Target, GH17692 from Drosophila grimshawi: MADQYEVLESLALQESVETEILDKCRQSPNGATNMAELLADKRSHIAMPGIYLMAAMNLCSQGKVRVQQKGQHLTEDASTADNLIITLLN

Starting antibody Fv: VH: EVQLVESGGDLVKPGGSLKLSCAASRFTFFYNYMSWVRQTPDKRLEWVATIDLVVGEKYYPDSVKGRFTISRDNAKNTLYLQMSSLRSEDTAMYYCARHSFVSREYWGQGTSVTVSS VL: DVVMTQTPLSLPVSLGDQASISCRSSQSLLDDFGYNQLHWYLQKPGQSPKVLMYKASNRASGVSDRFSGSGSGTDFTLKISRVEAEDLGVYFCSQLLEFPITFGAGTKLELK

Co-folded model of the target and the binder:
């Protein structure tokens, strides 16, 4: 029960986040957004970088976006997701 | 079913070091993070460290920052807590926990750490 | 930091009573996806804490339907419809919305 529920809820959340990413890209003049913009108005930062990264990578695997890393965090306390740029393809 | 088993608790002197382990049963890693939480002798619960399983980002309260390091080994499905510069106030039962943004939490049974002269 | 306040700290009951435990947070625990990141735990005598309720109102696996959780935002309640001996122990709440993760001080459910 818990594993099946968790999988279904996680997929629903991923789909919602994927839609948000695509909408943000479509509203942008250059067809792109970044992780900082996506997270800027969120009330919680627990797990949010991971949720958005997984969604972006899934969209990338489907050929819908390109994901680029600019810069690199060099400390153990920093997330590499902060510098991700997500660009709509086509 | 998720199972978490902590180990590595011991009696150590102040200033000492100790590494705790948490063996996790196989589970889905969708939007999950893992933490160490301790229960001090007065029975209060205190958060100690968290790692985001997707991005690897690590978080600590000021009370342990610079002294404790959370880490994991994906091949072994094991979470670690490296503790150094231990103090008497670090005496506690240490639990590992797995959190889900959308779903359930799981906790282990704990491993005991005593810091005493 | 989000402060978690539990009341009462001690709750004496007779078996069969209804019990109600409050957890109040200094900030809203409702996240951007509609989840209240508030959780309940029960620590029975001599045991480790175990998850009782997650996301305010969802029972963990194996938890009796005598337990129900309610509330949203800052004010949360755990209710036990008919207290049984196996329910005795200390109840904690926690918030997982933001760091530092914080816990209530606990409510001890004990026999009169």
């Amino acid at each position: 029960m818990a594993d099946q529920y968790e999988v279904l809820e996680s997929l629903a959340l991923q789909e919602s986040v994927e839609t948000e990413i695509l909408d943000k890209c479509r509203q942008s003049p250059n067809g792109a957004t970044n992780m900082a913009e996506l997270l800027a108005d969120k009330r919680s930062h627990i797990a949010m970088p991971g949720i958005y990264l997984m969604a972006a990578m899934n969209l990338c695997s489907q050929g819908k976006v390109r994901v680029q890393q600019k810069g690199q965090h060099l400390t153990e306390d920093a997330s590499t997701a902060d510098n991700l740029i997500i660009t709509l393809l086509n | 079913e998720v199972q978490l088993v902590e180990s590595g608790g011991d009696l150590v002197k102040p200033g000492g070091s100790l590494k705790l382990s948490c063996a996790a049963s196989r589970f889905t890693f969708f939007y999950n993070y893992m933490s160490w939480v301790r229960q001090t002798p007065d029975k209060r619960l205190e958060w100690v460290a968290t790692i985001d399983l997707v991005v690897g980002e690590k978080y600590y309260p000021d009370s342990v920052k610079g002294r404790f390091t959370i880490s994991r080994d994906n091949a072994k499905n094991t979470l670690y807590l490296q503790m150094s510069s231990l103090r008497s106030e670090d005496t506690a039962m240490y639990y590992c926990a797995r959190h889900s943004f959308v779903s359930r939490e799981y906790w282990g049974q704990g491993t005991s750490v005593t810091v005493s002269s | 930091d989000v402060v978690m306040t539990q009341t009462p700290l001690s709750l004496p009951v007779s078996l069969g009573d209804q019990a109600s435990i409050s957890c109040r947070s200094s900030q809203s625990l409702l996240d951007d996806f509609g989840y209240n990141q508030l959780h309940w735990y029960l620590q029975k005598p001599g045991q480790s804490p175990k998850v009782l309720m997650y996301k305010a109102s969802n029972r963990a696996s194996g938890v009796s339907d005598r337990f129900s959780g309610s509330g949203s935002g800052t004010d949360f309640t755990l209710k036990i419809s008919r207290v049984e001996a196996e329910d005795l122990g200390v109840y904690f709440c926690s918030q997982l919305l933001e760091f530092p993760i914080t816990f209530g001080a606990g409510t001890k459910l004990e026999l009169k």

The site combines a helical stretch from E6 to V17, a loop from D41 to A47, and a helix from M48 to M54. Binder residues carry H: or L: for the heavy or light chain, and target residues have no prefix. Numbering is sequential along each chain. All structures and binding effects here are computed, not measured.

## Design 1: H:F29H

What does H:F29H do in CDR-H1?

Result: Predicted affinity is about unchanged, and the parent sequence stays. The phenylalanine has no stable target contact in this model, and the more polar histidine only grazes M54.

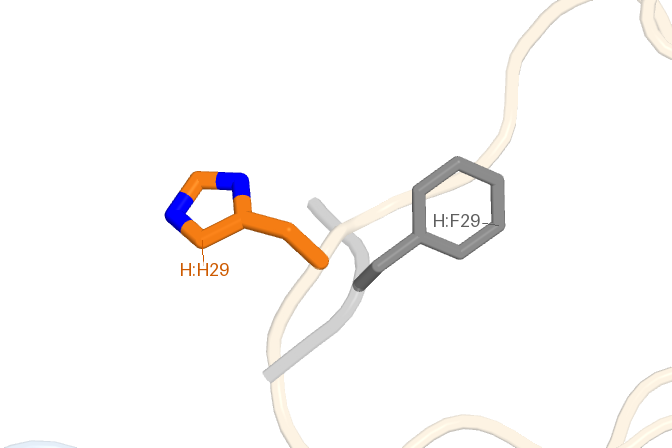
H:F29H, with no target residue near enough to draw; close-ups show old side chains in gray, new ones in orange and target residues in blue. Each close-up shows one of several predicted models, with close polar atoms joined by dashes; the text goes by what most predictions agree on, which may be fewer bonds.

## Design 2: H:Y59F/L:S28A

What if H:Y59F/L:S28A removes a hydroxyl from both CDR-H2 and CDR-L1?

Result: The pair is predicted to be harmless but is not kept. H:59 makes no lasting contact either way. L:28 hydrogen-bonds to R43 through its backbone, which alanine does just as serine did.

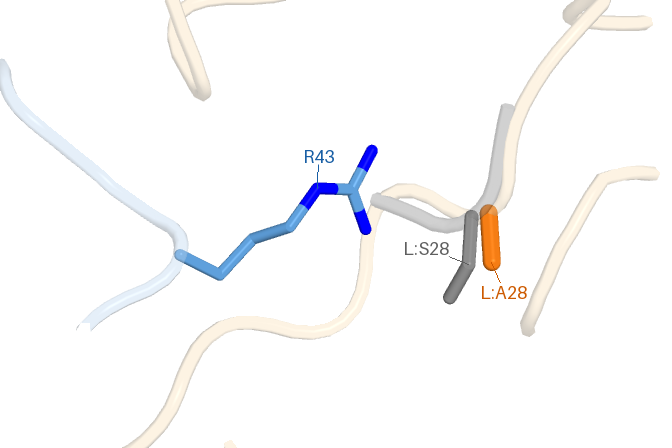
L:S28A with target R43.

## Design 3: L:F33L

How does leucine compare with an aromatic ring in CDR-L1, as L:F33L?

Result: This is a predicted loss. L:F33 lies against the hydrophobic L13, V17 and M48. Leucine keeps L13 and M48 but loses V17, suggesting that the patch needs the ring's reach.

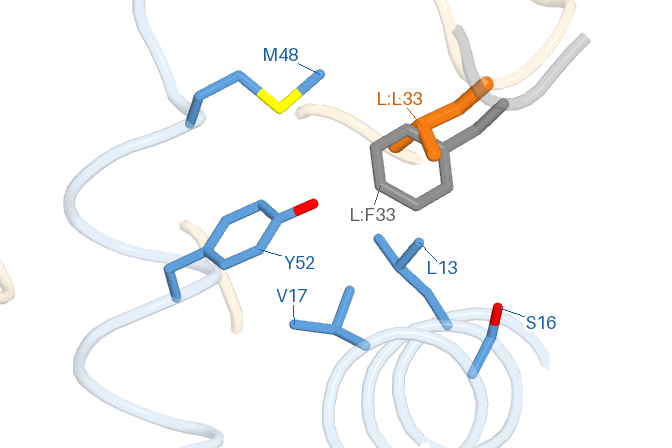
L:F33L with target L13, S16, V17, M48 and Y52.

## Design 4: L:Y54K/L:E98A

What comes of L:Y54K/L:E98A, in the framework and CDR-L3?

Result: The score hardly moves, so the parent sequence remains. Neither residue at L:54 engages the target steadily, and L:98 only brushes I46 before and after, so little seems to be at stake at either position.

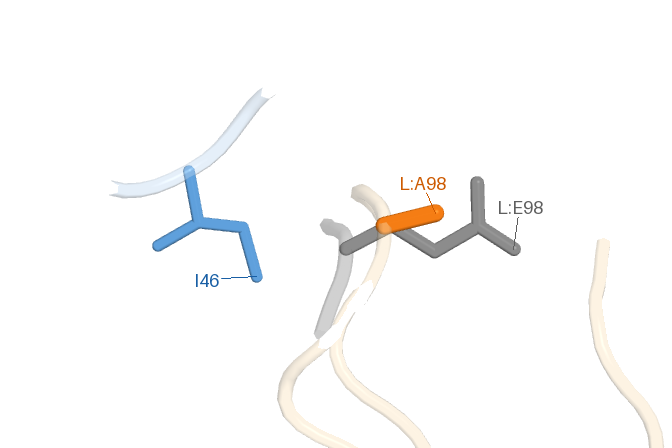
L:E98A with target I46.

## Design 5: H:F30K/H:R104K

How do lysines fare in CDR-H1 and CDR-H3, with H:F30K/H:R104K?

Result: Predicted affinity falls. In the parent sequence, H:F30 rests on V7, S10 and L11, while H:R104 just skims A2. A charge may suit that largely nonpolar patch poorly, but the variant cannot be placed reliably and neither mutation is tested alone.

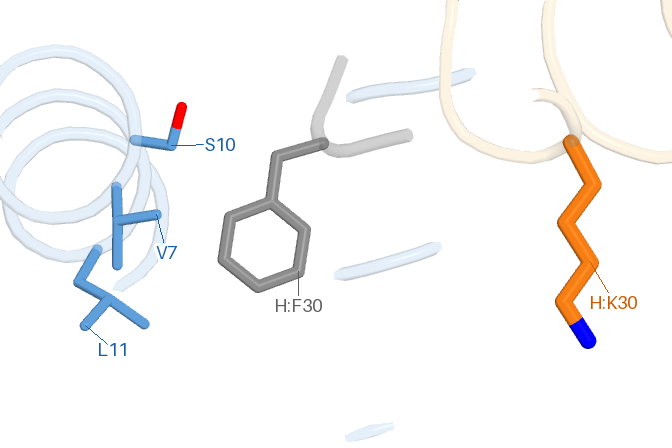
H:F30K, overlaid on the earlier design's pose, with target V7, S10 and L11.

## Design 6: H:V55T/L:Q37R

What follows from H:V55T/L:Q37R, in CDR-H2 and CDR-L1?

Result: A predicted gain makes this the new parent sequence. H:V55 touches P49 and L53, whereas threonine, similar in shape but more polar, keeps only P49 here. L:37 has no consistent contact before or after. These contacts do not explain the gain.

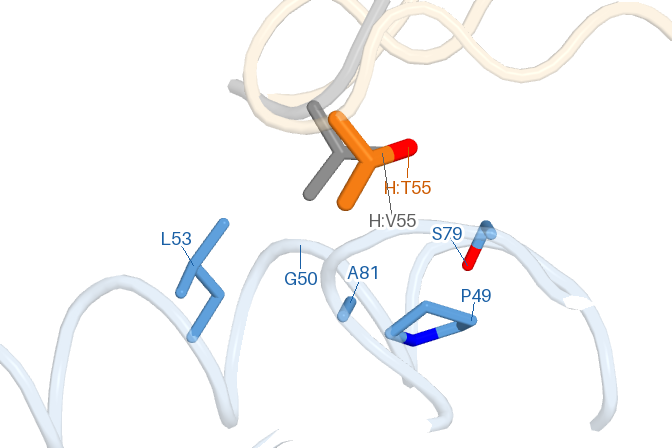
H:V55T with target P49, G50, L53, S79 and A81.

## Design 7: L:E98Q/L:F99Y

What happens when L:E98Q/L:F99Y alters two neighbours in CDR-L3?

Result: The pair is predicted to boost binding, and both mutations carry forward. L:E98 only grazes H45 and I46, but the neutral glutamine hydrogen-bonds to the R43 backbone. Tyrosine at L:99 keeps the packing on I46 and adds H45. Elsewhere, H:Y31 gains a hydrogen bond to E6. A closer fit to the target loop may help, though the credit cannot be divided.

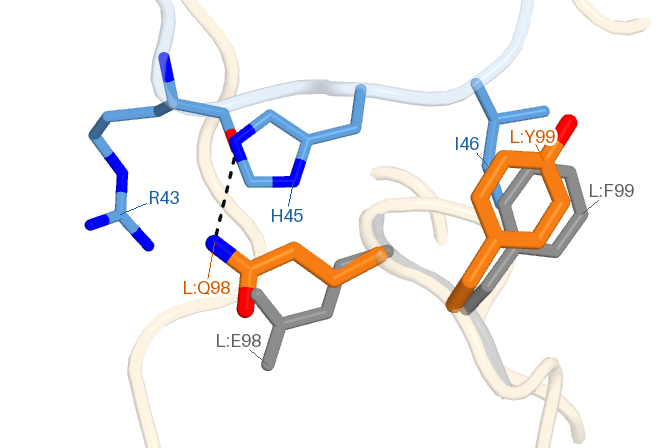
L:E98Q/L:F99Y with target R43, H45 and I46.

## Design 8: H:D52G/H:R104V

What if H:D52G/H:R104V removes a charge from both CDR-H2 and CDR-H3?

Result: The predicted loss is large. In the current parent sequence, H:D52 hydrogen-bonds to the G50 backbone, while H:R104 forms a salt bridge with E6 and a hydrogen bond to the A2 backbone. Glycine and valine lack polar side chains and keep none of this, and the binder shifts. Either loss, or both, could be responsible.

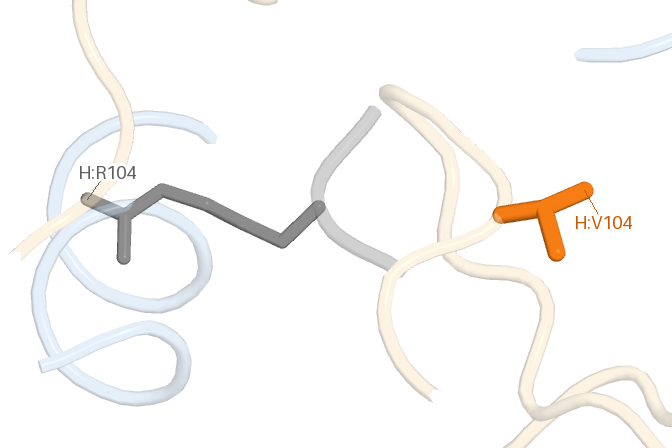
H:R104V, with the old binder overlaid on the new pose and no target residue near enough to draw.

## Design 9: H:Y33W/L:Y99A

What does H:Y33W/L:Y99A do by enlarging a ring in CDR-H1 and removing one in CDR-L3?

Result: The design is inferior by the score. Tryptophan meets I46 and A47 just as H:Y33 does. Alanine at L:99 keeps I46 but gives up H45, and H:Y31 loses its hold on E6. Thinner coverage of the loop may matter, though the tryptophan's bulk could too.

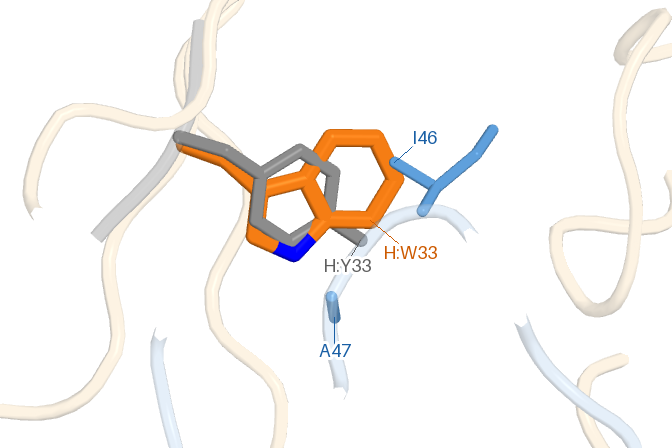
H:Y33W with target I46 and A47.

## Design 10: H:D52R/H:F101Y

What about H:D52R/H:F101Y, a charge reversal in CDR-H2 with an added hydroxyl in CDR-H3?

Result: Predicted affinity falls sharply. In the parent sequence, H:D52 bonds to the G50 backbone, and H:F101 sits among S10, L13, I51 and M54. Arginine may be unable to replace the short aspartate, or the hydroxyl may suit those mostly nonpolar surroundings poorly. With no trustworthy pose for the variant, both remain guesses.

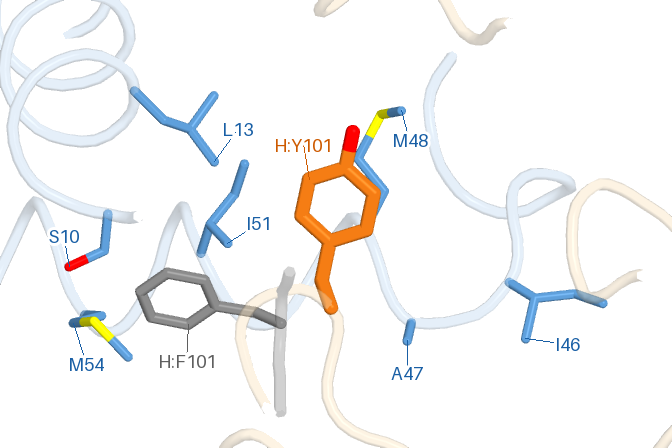
H:F101Y with target S10, L13, I46, A47, M48, I51 and M54.

## Design 11: H:F101I

How does a branched aliphatic side chain fare in CDR-H3, as H:F101I?

Result: It is predicted to be helpful and joins the parent sequence. Isoleucine keeps L13 and I51 while releasing S10 and M54. New hydrogen bonds join H:E57 to S79 and H:S103 to E6, although H:Y31 loses E6. The smaller hydrophobe may let the surrounding loops settle better.

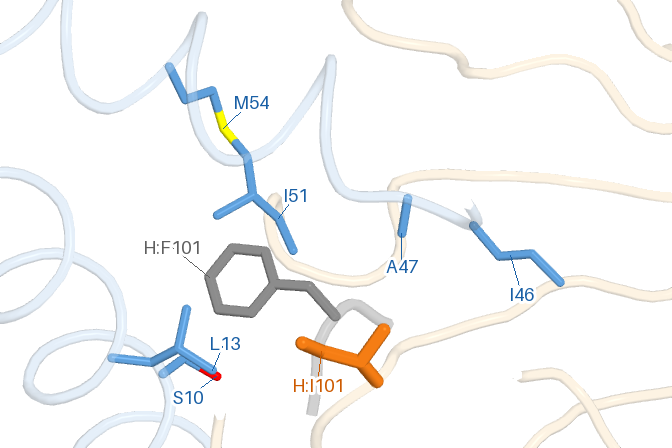
H:F101I with target S10, L13, I46, A47, I51 and M54.

## Design 12: H:F29H/L:Y35E

What does H:F29H/L:Y35E do to this parent sequence, in CDR-H1 and CDR-L1?

Result: The pair is predicted to diminish binding. H:F29 now lies against L11 and M54, and histidine trades these for E6. L:Y35 hydrogen-bonds to E9 and packs against E9 and L13, all of which glutamate loses. This design alone cannot separate the two effects.

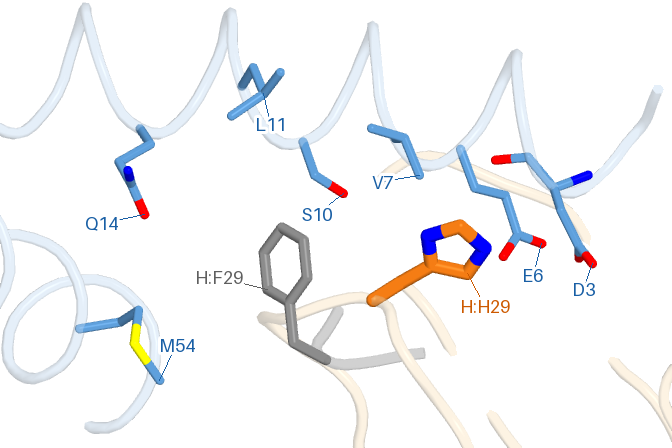
H:F29H with target D3, E6, V7, S10, L11, Q14 and M54.

## Design 13: H:K58I/L:Y35E

And if the CDR-L1 glutamate is paired with a CDR-H2 mutation, as H:K58I/L:Y35E?

Result: Predicted affinity drops. H:58 has no stable contact as lysine or isoleucine. Glutamate at L:35 gives up the tyrosine's contacts and sits close to E9, where the like charges probably repel.

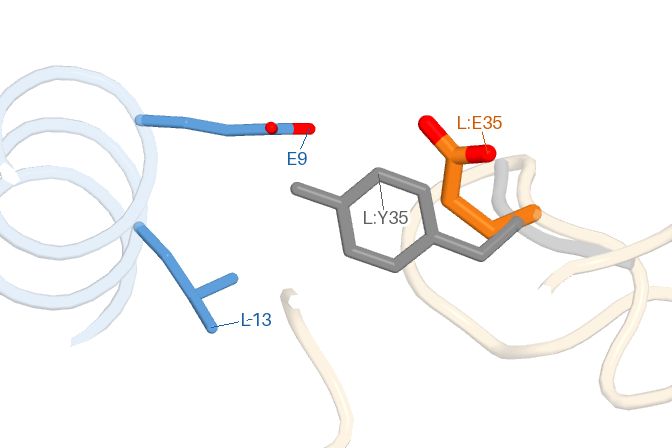
L:Y35E with target E9 and L13.

## Design 14: H:N32W/L:D32T

What is the effect of H:N32W/L:D32T, in CDR-H1 and CDR-L1?

Result: The combination is predicted to be harmful. Tryptophan packs against I51, which H:N32 only brushes. L:D32, however, lies against K42, R43 and M48 and hydrogen-bonds to the backbone of R43 and S44, while threonine keeps only K42. L:R37 also loses a hydrogen bond to S44. A looser grip on this basic loop is a plausible cause, though the tryptophan may contribute.

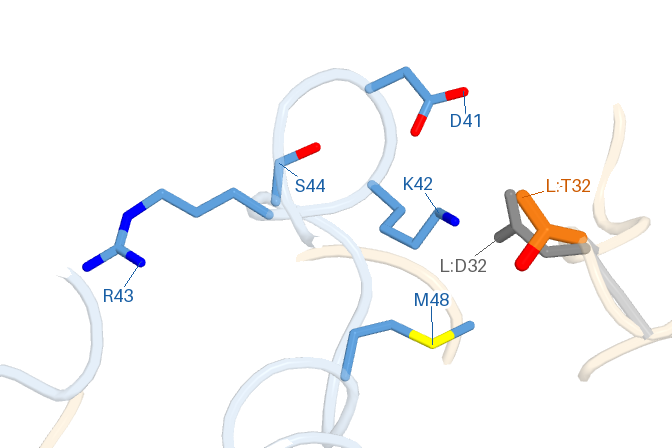
L:D32T with target D41, K42, R43, S44 and M48.

## Design 15: L:Y35E

What does L:Y35E do on its own?

Result: It gives a predicted loss. The hydrogen bond to E9 and the packing on E9 and L13 disappear. This mutation is therefore enough to lower the score, and probably contributes in designs 12 and 13. Tyrosine offers both a donor and a ring, and a charged glutamate offers neither.

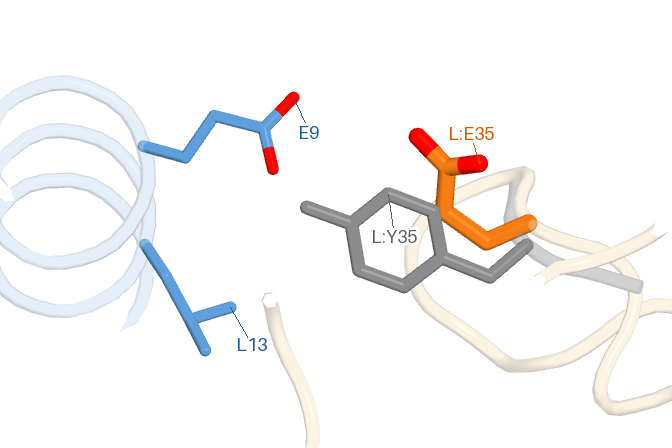
L:Y35E with target E9 and L13.

## What the target wants

The best is design 11, which carries H:V55T/H:F101I/L:Q37R/L:E98Q/L:F99Y. It is far superior to the start by the score, and its interface is modelled with confidence.

Its sequence: VH: EVQLVESGGDLVKPGGSLKLSCAASRFTFFYNYMSWVRQTPDKRLEWVATIDLVTGEKYYPDSVKGRFTISRDNAKNTLYLQMSSLRSEDTAMYYCARHSIVSREYWGQGTSVTVSS VL: DVVMTQTPLSLPVSLGDQASISCRSSQSLLDDFGYNRLHWYLQKPGQSPKVLMYKASNRASGVSDRFSGSGSGTDFTLKISRVEAEDLGVYFCSQLLQYPITFGAGTKLELK

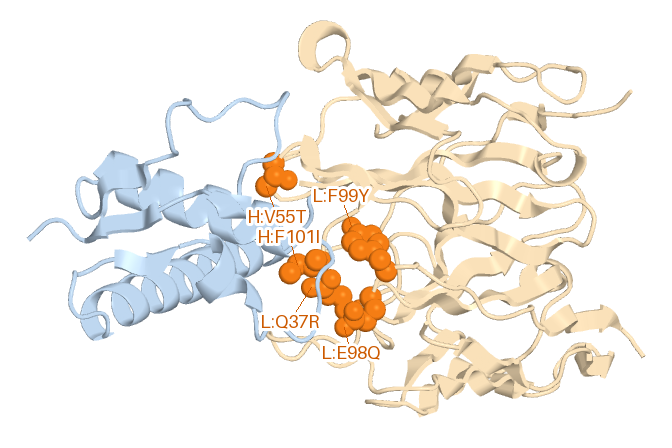
The final complex, with the target pale blue, the binder pale orange and side chains that differ from the start as orange spheres.

The predictions favor well-sized hydrophobes on the helices: isoleucine at H:101 against L13 and I51, and phenylalanine at L:33 reaching V17. Near the acidic E9, they favor tyrosine at L:35, with L:K55 supplying a salt bridge. Single mutations support the choices at H:101, L:33 and L:35.

The other preferences rest on paired mutations and modelled contacts. H:F30 covers V7 and S10, H:D52 bonds to the G50 backbone, and H:T55 meets P49 and L53 in the final model. The target loop takes hydrogen bonds from L:D32, L:R37 and L:Q98, largely to its backbone, while the rings of H:Y33 and L:Y99 cover I46.

The predictions argue against an acid beside E9 or leucine at L:33. Less certainly, they warn against a charge at H:30, trimming L:Y99, or giving up H:D52, L:D32 or H:R104.